The starting design is an 81-residue helical minibinder, and it has no confidently predicted position on its target, the bacterial large ribosomal subunit protein bL17. Every structure and outcome here is computed, and none comes from an assay.

Target: MRHRKAGRKFGRRTNPRKNLFRNLAVSLILHERMTTTLAKAKTIQPIVERLVTLAREDTDHHRRLAWAQLGDQRAVAKLFDVIAPRFVGQPGGYTRIYRIGQRRGDGAPLALIEFVA

Starting design: QDEEELEEDFIWFMWFITLFKAFLKLPPEEREEFKRDFKDDIEDFEEFIEEFLEFLEEQGGPGKAEKLEEVWRRFKEIIEQ

Folding the sequences together gives this model.
Amino acid sequence: MRHRKAGRKFGRRTNPRKNLFRNLAVSLILHERMTTTLAKAKTIQPIVERLVTLAREDTDHHRRLAWAQLGDQRAVAKLFDVIAPRFVGQPGGYTRIYRIGQRRGDGAPLALIEFVA
Amino acid sequence: QDEEELEEDFIWFMWFITLFKAFLKLPPEEREEFKRDFKDDIEDFEEFIEEFLEFLEEQGGPGKAEKLEEVWRRFKEIIEQ
């Protein structure tokens, strides 16, 4: 039987877990290219491209939503002020993944992901 | 303020749904890489999902969490392959 305490707030307990892929997305936005495993690149790609689509319309609401996902002021600023303006009029296809070899320890396929412009 | 935190939690779940869809599109060999790389993250996230499903049912009544629960169940089945 599950025990429930009065006053428990859902979001408070799970804040550390909200970092799943957040750091990868922030890194890509700040540096515009990065090396990671192929699986990580493929899974973060749609997340980052959704953020670019969001940022093509620069509103206070959209910046707040991007902040909620990224948690990094520099990344939000770069996303809206630098990256998204390059893709005005483009409905998608903002990043590209290149296979670049294997990680030495476990042989995991490595990839470079970068913004295309 | 509590409403802003809840909105952020729902945005995070939309991020998570996007992740699941991307994972489901991976070829089987790439799914195995994902499972190795995110094993601890997935285990931590399972607790989060189960608590969120319970929260949704408490707030929205019976069946409110059914769609997300099905997506989560499907994800776990594939992970255990």

Substitutions are always in the binder, and each design is compared with the parent sequence, the best so far.

F34L+F38W+F48Y replaces three phenylalanines in helix 2, none with a reliable contact. Is that a gain or a loss for binding?

Result: Seemingly a large gain, and this becomes the parent sequence. A predicted pose emerges, with Leu34 against target Ala39 and Lys40, Trp38 against target Leu20 and Lys40, and Tyr48 grazing target Phe10 and Gly11. The new shapes may fit better, though no single substitution can take the credit.

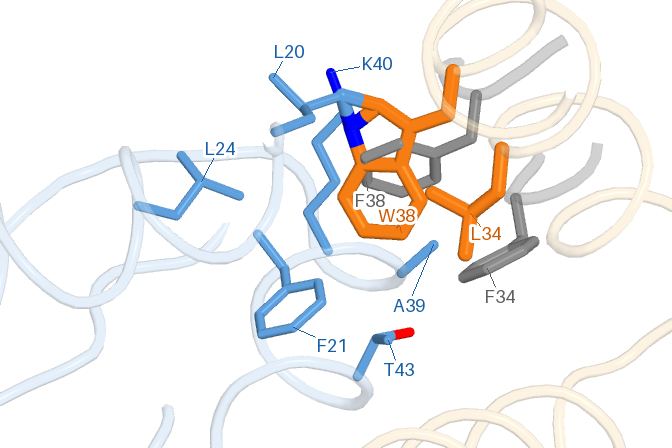
F38W and F34L near target Leu20, Ala39 and Lys40, with old side chains gray, new ones orange and target residues blue. The close-ups each come from a single predicted structure, whose polar contacts are dashed; a bond that most other predictions lack is treated as absent in the text.

In helix 1, Thr18 packs against target Pro46, Ile47 and Arg50, hydrogen-bonding to the arginine. In helix 2, Glu30 touches target Ala39 and forms a salt bridge with Lys42. What does T18W+E30L do to complex formation?

Result: It is predicted to be strongly disfavoured. Trp18 keeps only packing against Arg50, Leu30 meets target Leu38 and Ala39, and other helix 1 contacts disappear. Added hydrophobic bulk apparently cannot replace the polar bonds.

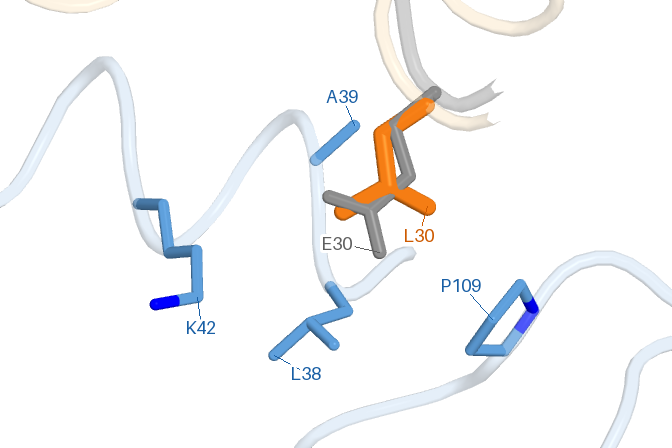
E30L beside target Leu38, Ala39 and Lys42.

In helix 2, Asp41 rests on target Leu20, and Glu51 pairs with target Arg8 and Arg13. Can we order D41E+E51D without worrying about losing binding?

Result: Yes, predicted binding holds about steady, and the parent sequence stays. Glu41 still meets Leu20, while the shorter Asp51 trades its salt bridges for target Phe10. Those bridges may be worth little.

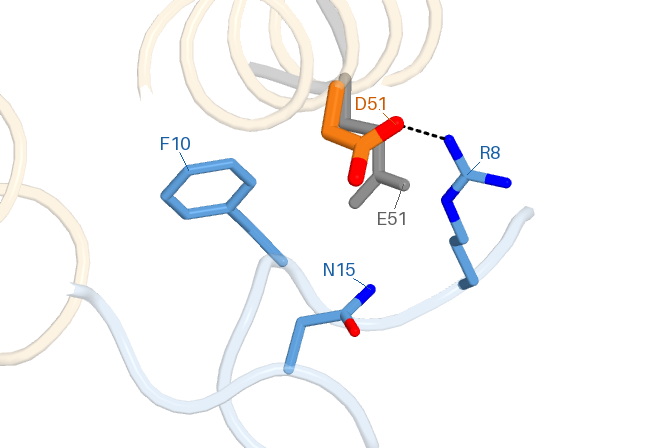
E51D near target Arg8, Phe10 and Asn15, with the old binder laid onto the new pose.

In helix 1, Glu7 hydrogen-bonds to target His61, and Ile11 lies against target Leu65 and Gln69. How does E7D+I11K affect the thermodynamic favourability of binding?

Result: It goes down in the prediction. Asp7 hardly reaches His61, while Lys11 retains Leu65 and makes a backbone hydrogen bond with Gln69. Shortening the acid plausibly costs its hydrogen bond, though the lysine may share the blame.

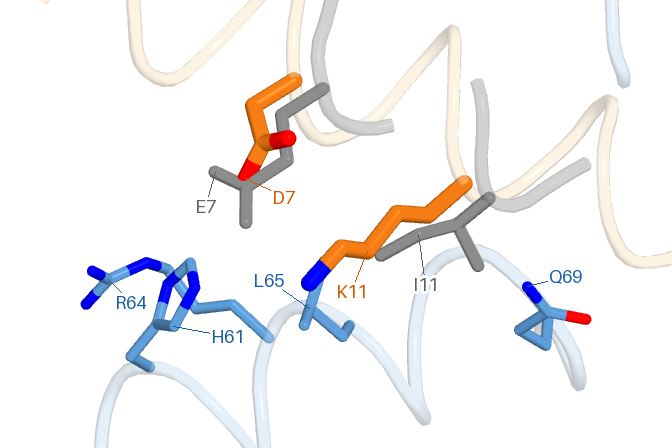
I11K and E7D with target His61, Leu65 and Gln69.

Met14 and Ala22 of helix 1 respectively graze target Arg50 and pack against target Thr43, while Trp38 covers target Leu20 and Lys40. Would you call M14E+A22D+W38S a gain or a loss?

Result: Seemingly a heavy loss, with no reliable pose predicted. Serine removes a broad packing surface and aspartate puts charge into a close contact, so either could be responsible.

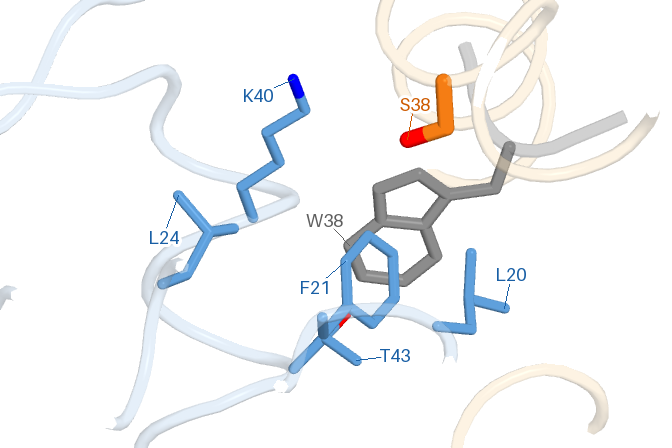
W38S near target Leu20, Phe21 and Lys40.

E7M+E30W replaces the glutamates that bond to target His61 and Lys42. What do you predict for complex formation?

Result: It is predicted to be disfavoured. Met7 only brushes target Leu65. Trp30 spreads over target Leu38, Ala39, Lys42 and Pro109 but cannot form a salt bridge. Again, the lost polar bonds seem to outweigh extra packing.

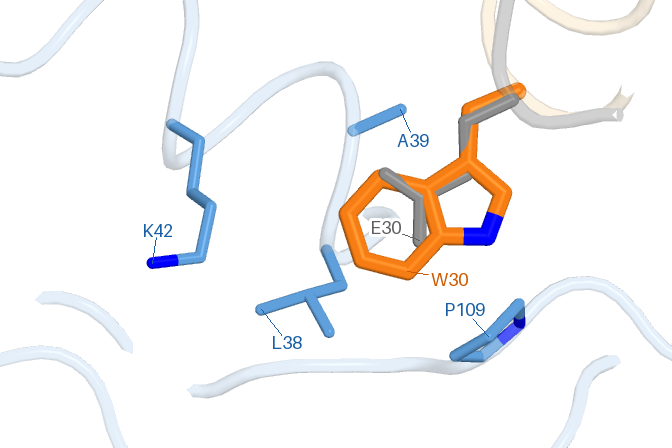
E30W among target Leu38, Ala39, Lys42 and Pro109.

In helix 2, Glu33 hydrogen-bonds to target Thr37 and touches Ala108, while Phe52 packs against target Phe10. Is E33K+F52Y safe to order?

Result: No, predicted binding drops sharply and the pose becomes uncertain. Lysine may be repelled near target Arg103, or the added hydroxyl may disturb the aromatic packing.

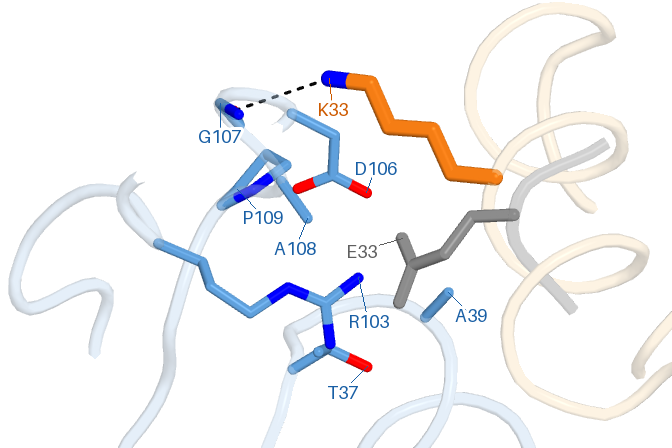
E33K near target Thr37, Arg103 and Ala108.

D41E+E51Q lengthens the acid on target Leu20 and neutralises the one paired with target Arg8 and Arg13. What happens to the favourability of binding?

Result: It is essentially unaffected in the model, so the parent sequence stays. Glu41 keeps Leu20, Gln51 skims target Phe10, and Trp38 gains target Leu24. Position 51 appears not to need a charge.

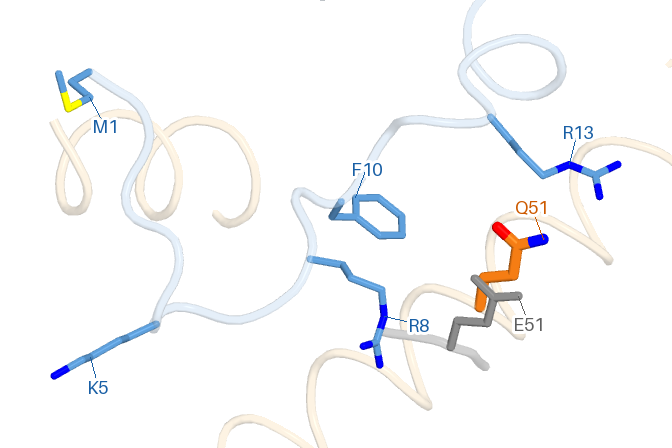
E51Q with target Arg8, Phe10 and Arg13.

Glu5 in helix 1 forms a salt bridge with target Lys9, as Glu30 does with target Lys42 and Glu51 with target Arg8 and Arg13. Is E5Y+E30K+E51L a gain or a loss?

Result: Seemingly a large loss, leaving no dependable predicted pose. Since the charge at 51 looks dispensable, suspicion falls on placing Lys30 opposite another lysine, although its effect is not isolated.

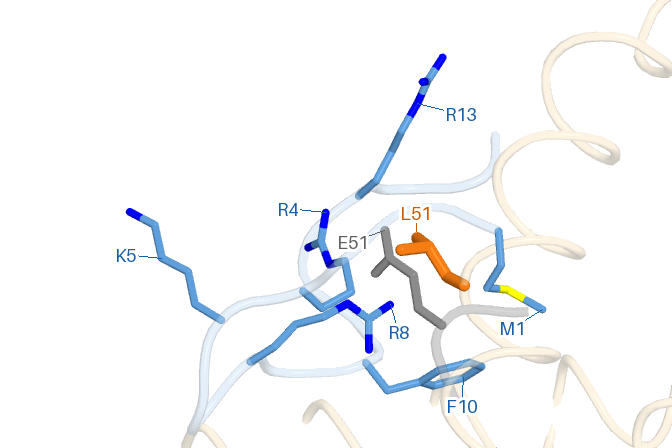
E51L near target Arg8, Phe10 and Arg13.

Asp9 in helix 1 lightly touches target Phe10 and Gly11, and Glu33 bonds to target Thr37. How does complex formation respond to D9N+E33A?

Result: It is predicted to be about unchanged, and neither substitution is kept. Asn9 settles against Phe10, while Ala33 just reaches target Ala108. The Thr37 hydrogen bond thus seems expendable, at least in this pairing.

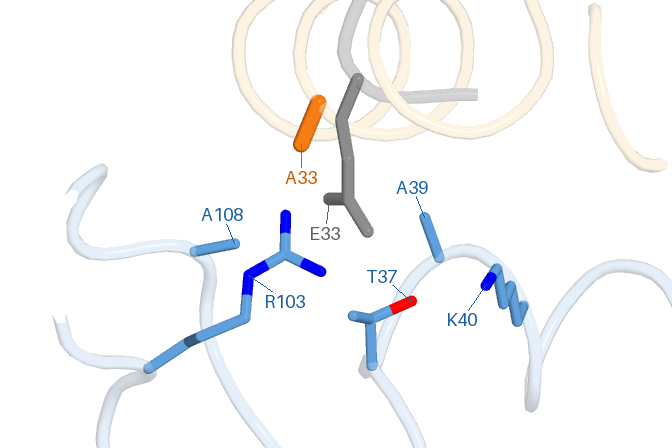
E33A beside target Thr37, Arg103 and Ala108.

Ala22 sits on target Thr43, Glu33 on target Thr37 and Ala108, and Leu34 on target Ala39 and Lys40. Can we order A22R+E33D+L34Y and expect to keep binding?

Result: No, predicted binding falls steeply, with no trustworthy pose. Arginine and tyrosine may crowd sites that suit smaller residues. The start, also without a clear pose, likewise has a ring at 34.

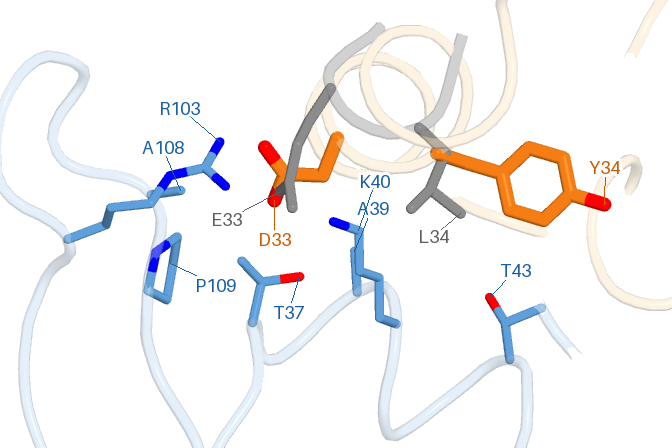
E33D and L34Y near target Thr37, Ala39 and Lys40, with the variant laid onto the earlier design's pose.

Trp12 in helix 1 contacts target Asn19, Arg22, Ala68 and Gln69. Met14 grazes target Arg50, and Leu26, in the connecting loop, touches target Ala39 and Lys42. How does W12L+M14E+L26W affect the favourability of binding?

Result: It goes far down in the prediction, and the pose is no longer clear. Both designs containing M14E fare badly, but its slight original contact does not explain why, and the other substitutions could be responsible.

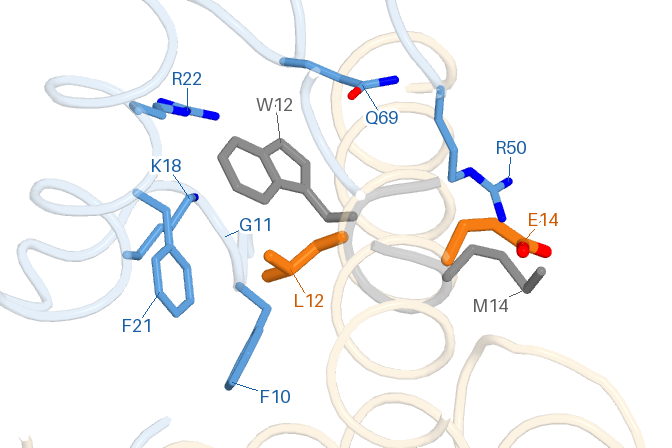
W12L and M14E near target Arg22, Arg50 and Gln69.

E5Q+I11A neutralises the partner of target Lys9 and trims the side chain against target Leu65 and Gln69. Gain or loss, in your view?

Result: Seemingly a gain, and this becomes the parent sequence. Gln5 still touches Lys9 without the salt bridge, and Ala11 keeps Gln69. A smaller residue may let helix 1 seat more comfortably, but the contacts alone do not explain the predicted improvement.

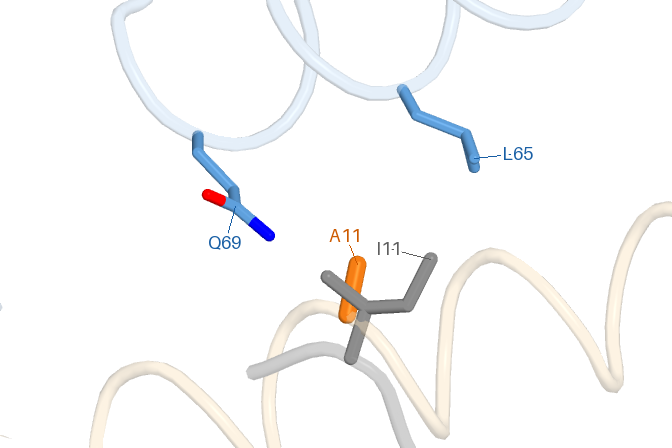
I11A beside target Leu65 and Gln69.

In this parent sequence, Leu26 touches target Lys42, and Tyr48 lies against target Phe10, Thr14, Lys18 and Asn19. What does L26A+Y48F do to complex formation?

Result: It is predicted to be strongly disfavoured. Neither new residue holds a stable contact, and the binder shifts, breaking the bonds from Glu4 to target Arg64 and Glu7 to target His61. The leucine's bulk, the tyrosine's hydroxyl or both may help fix the pose.

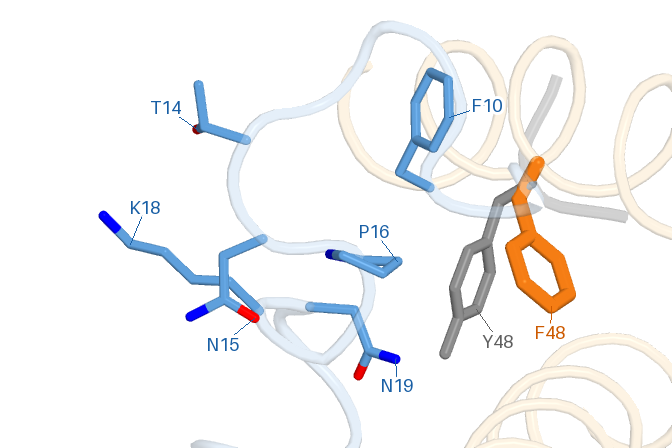
Y48F near target Phe10, Thr14, Lys18 and Asn19.

Glu33 bonds to target Thr37, and Asp37, a turn along helix 2, forms salt bridges with target Lys40 and Arg103. Can we order E33L+D37V without risking binding?

Result: No, binding is expected to drop greatly, and no convincing pose remains. Because alanine is tolerated at 33, losing the Asp37 charge is the likelier cause, though leucine may also fit poorly.

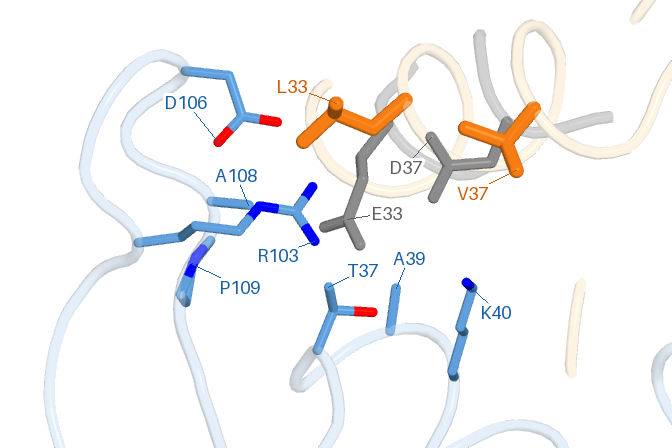
E33L and D37V near target Thr37, Lys40 and Arg103.

Trp12 now packs against target Phe10, Ala68 and Gln69, and Asp44 in helix 2 touches target Lys18. How does W12R+D44Q affect the favourability of binding?

Result: It goes up in the prediction, and both substitutions are kept. Arg12 packs against Ala68 and hydrogen-bonds to its backbone, which a leucine side chain could not do. Gln44 has no lasting contact, and Arg36 loses its salt bridge to target Asp106. The new hydrogen bond may explain the gain, but the two substitutions are not separated.

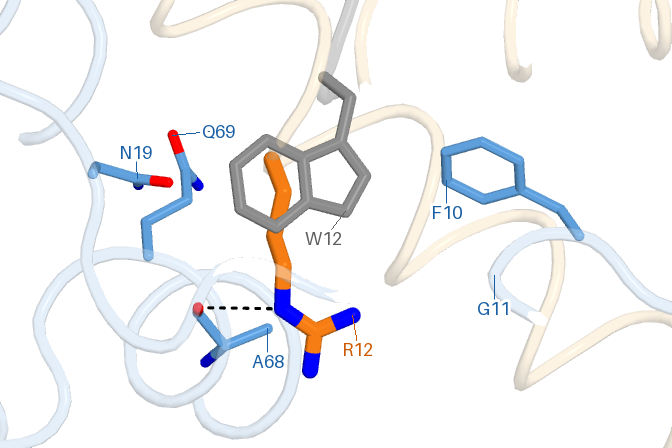
W12R with target Phe10, Ala68 and Gln69.

That design is the best overall. It carries E5Q+I11A+W12R+F34L+F38W+D44Q+F48Y, has a confidently modelled interface and is predicted to bind far better than the start.

Final design: QDEEQLEEDFARFMWFITLFKAFLKLPPEEREELKRDWKDDIEQFEEYIEEFLEFLEEQGGPGKAEKLEEVWRRFKEIIEQ

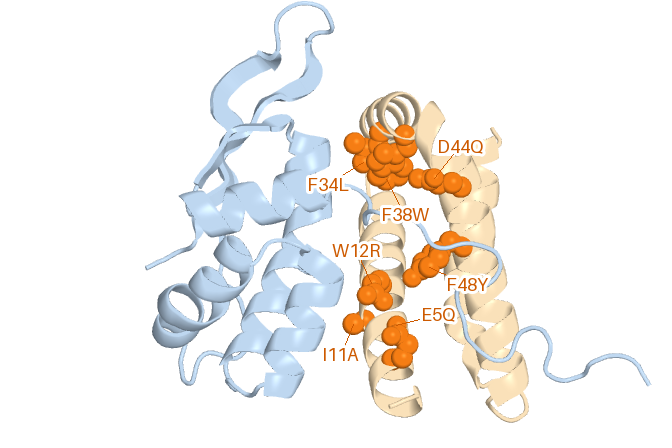
The whole final complex, with the target pale blue, the binder pale orange and side chains that differ from the start as orange spheres.

So what does this target want? The predictions favour a hydrophobic centre, with binder Trp15, Leu19, Leu34 and Trp38 spread over target Leu20, Phe21, Ala39 and Ile47. Trp15 and Leu19 are never varied, so their case rests on contacts alone. Binder Tyr48, Phe52 and Phe55 gather around target Phe10, while compact Thr18 and Ala22 meet target Ile47 and Thr43.

Around this centre, the predictions favour well-placed acids: binder Glu4 at target Arg64, Glu7 at His61, Glu30 at Lys42 and Asp37 at Lys40. The charges at binder positions 5, 44 and 51 appear optional. Near target Ala68 and Gln69, the favoured design has a small residue at 11 and a long hydrogen-bond donor at 12.

Since substitutions always come in groups, the cautions are inferences. The predictions argue against replacing the acids at 7, 30 and 37 with hydrophobic residues, placing lysine at 30 or 33, enlarging 18, 22 or 34, and stripping the ring from 38 or the hydroxyl from 48.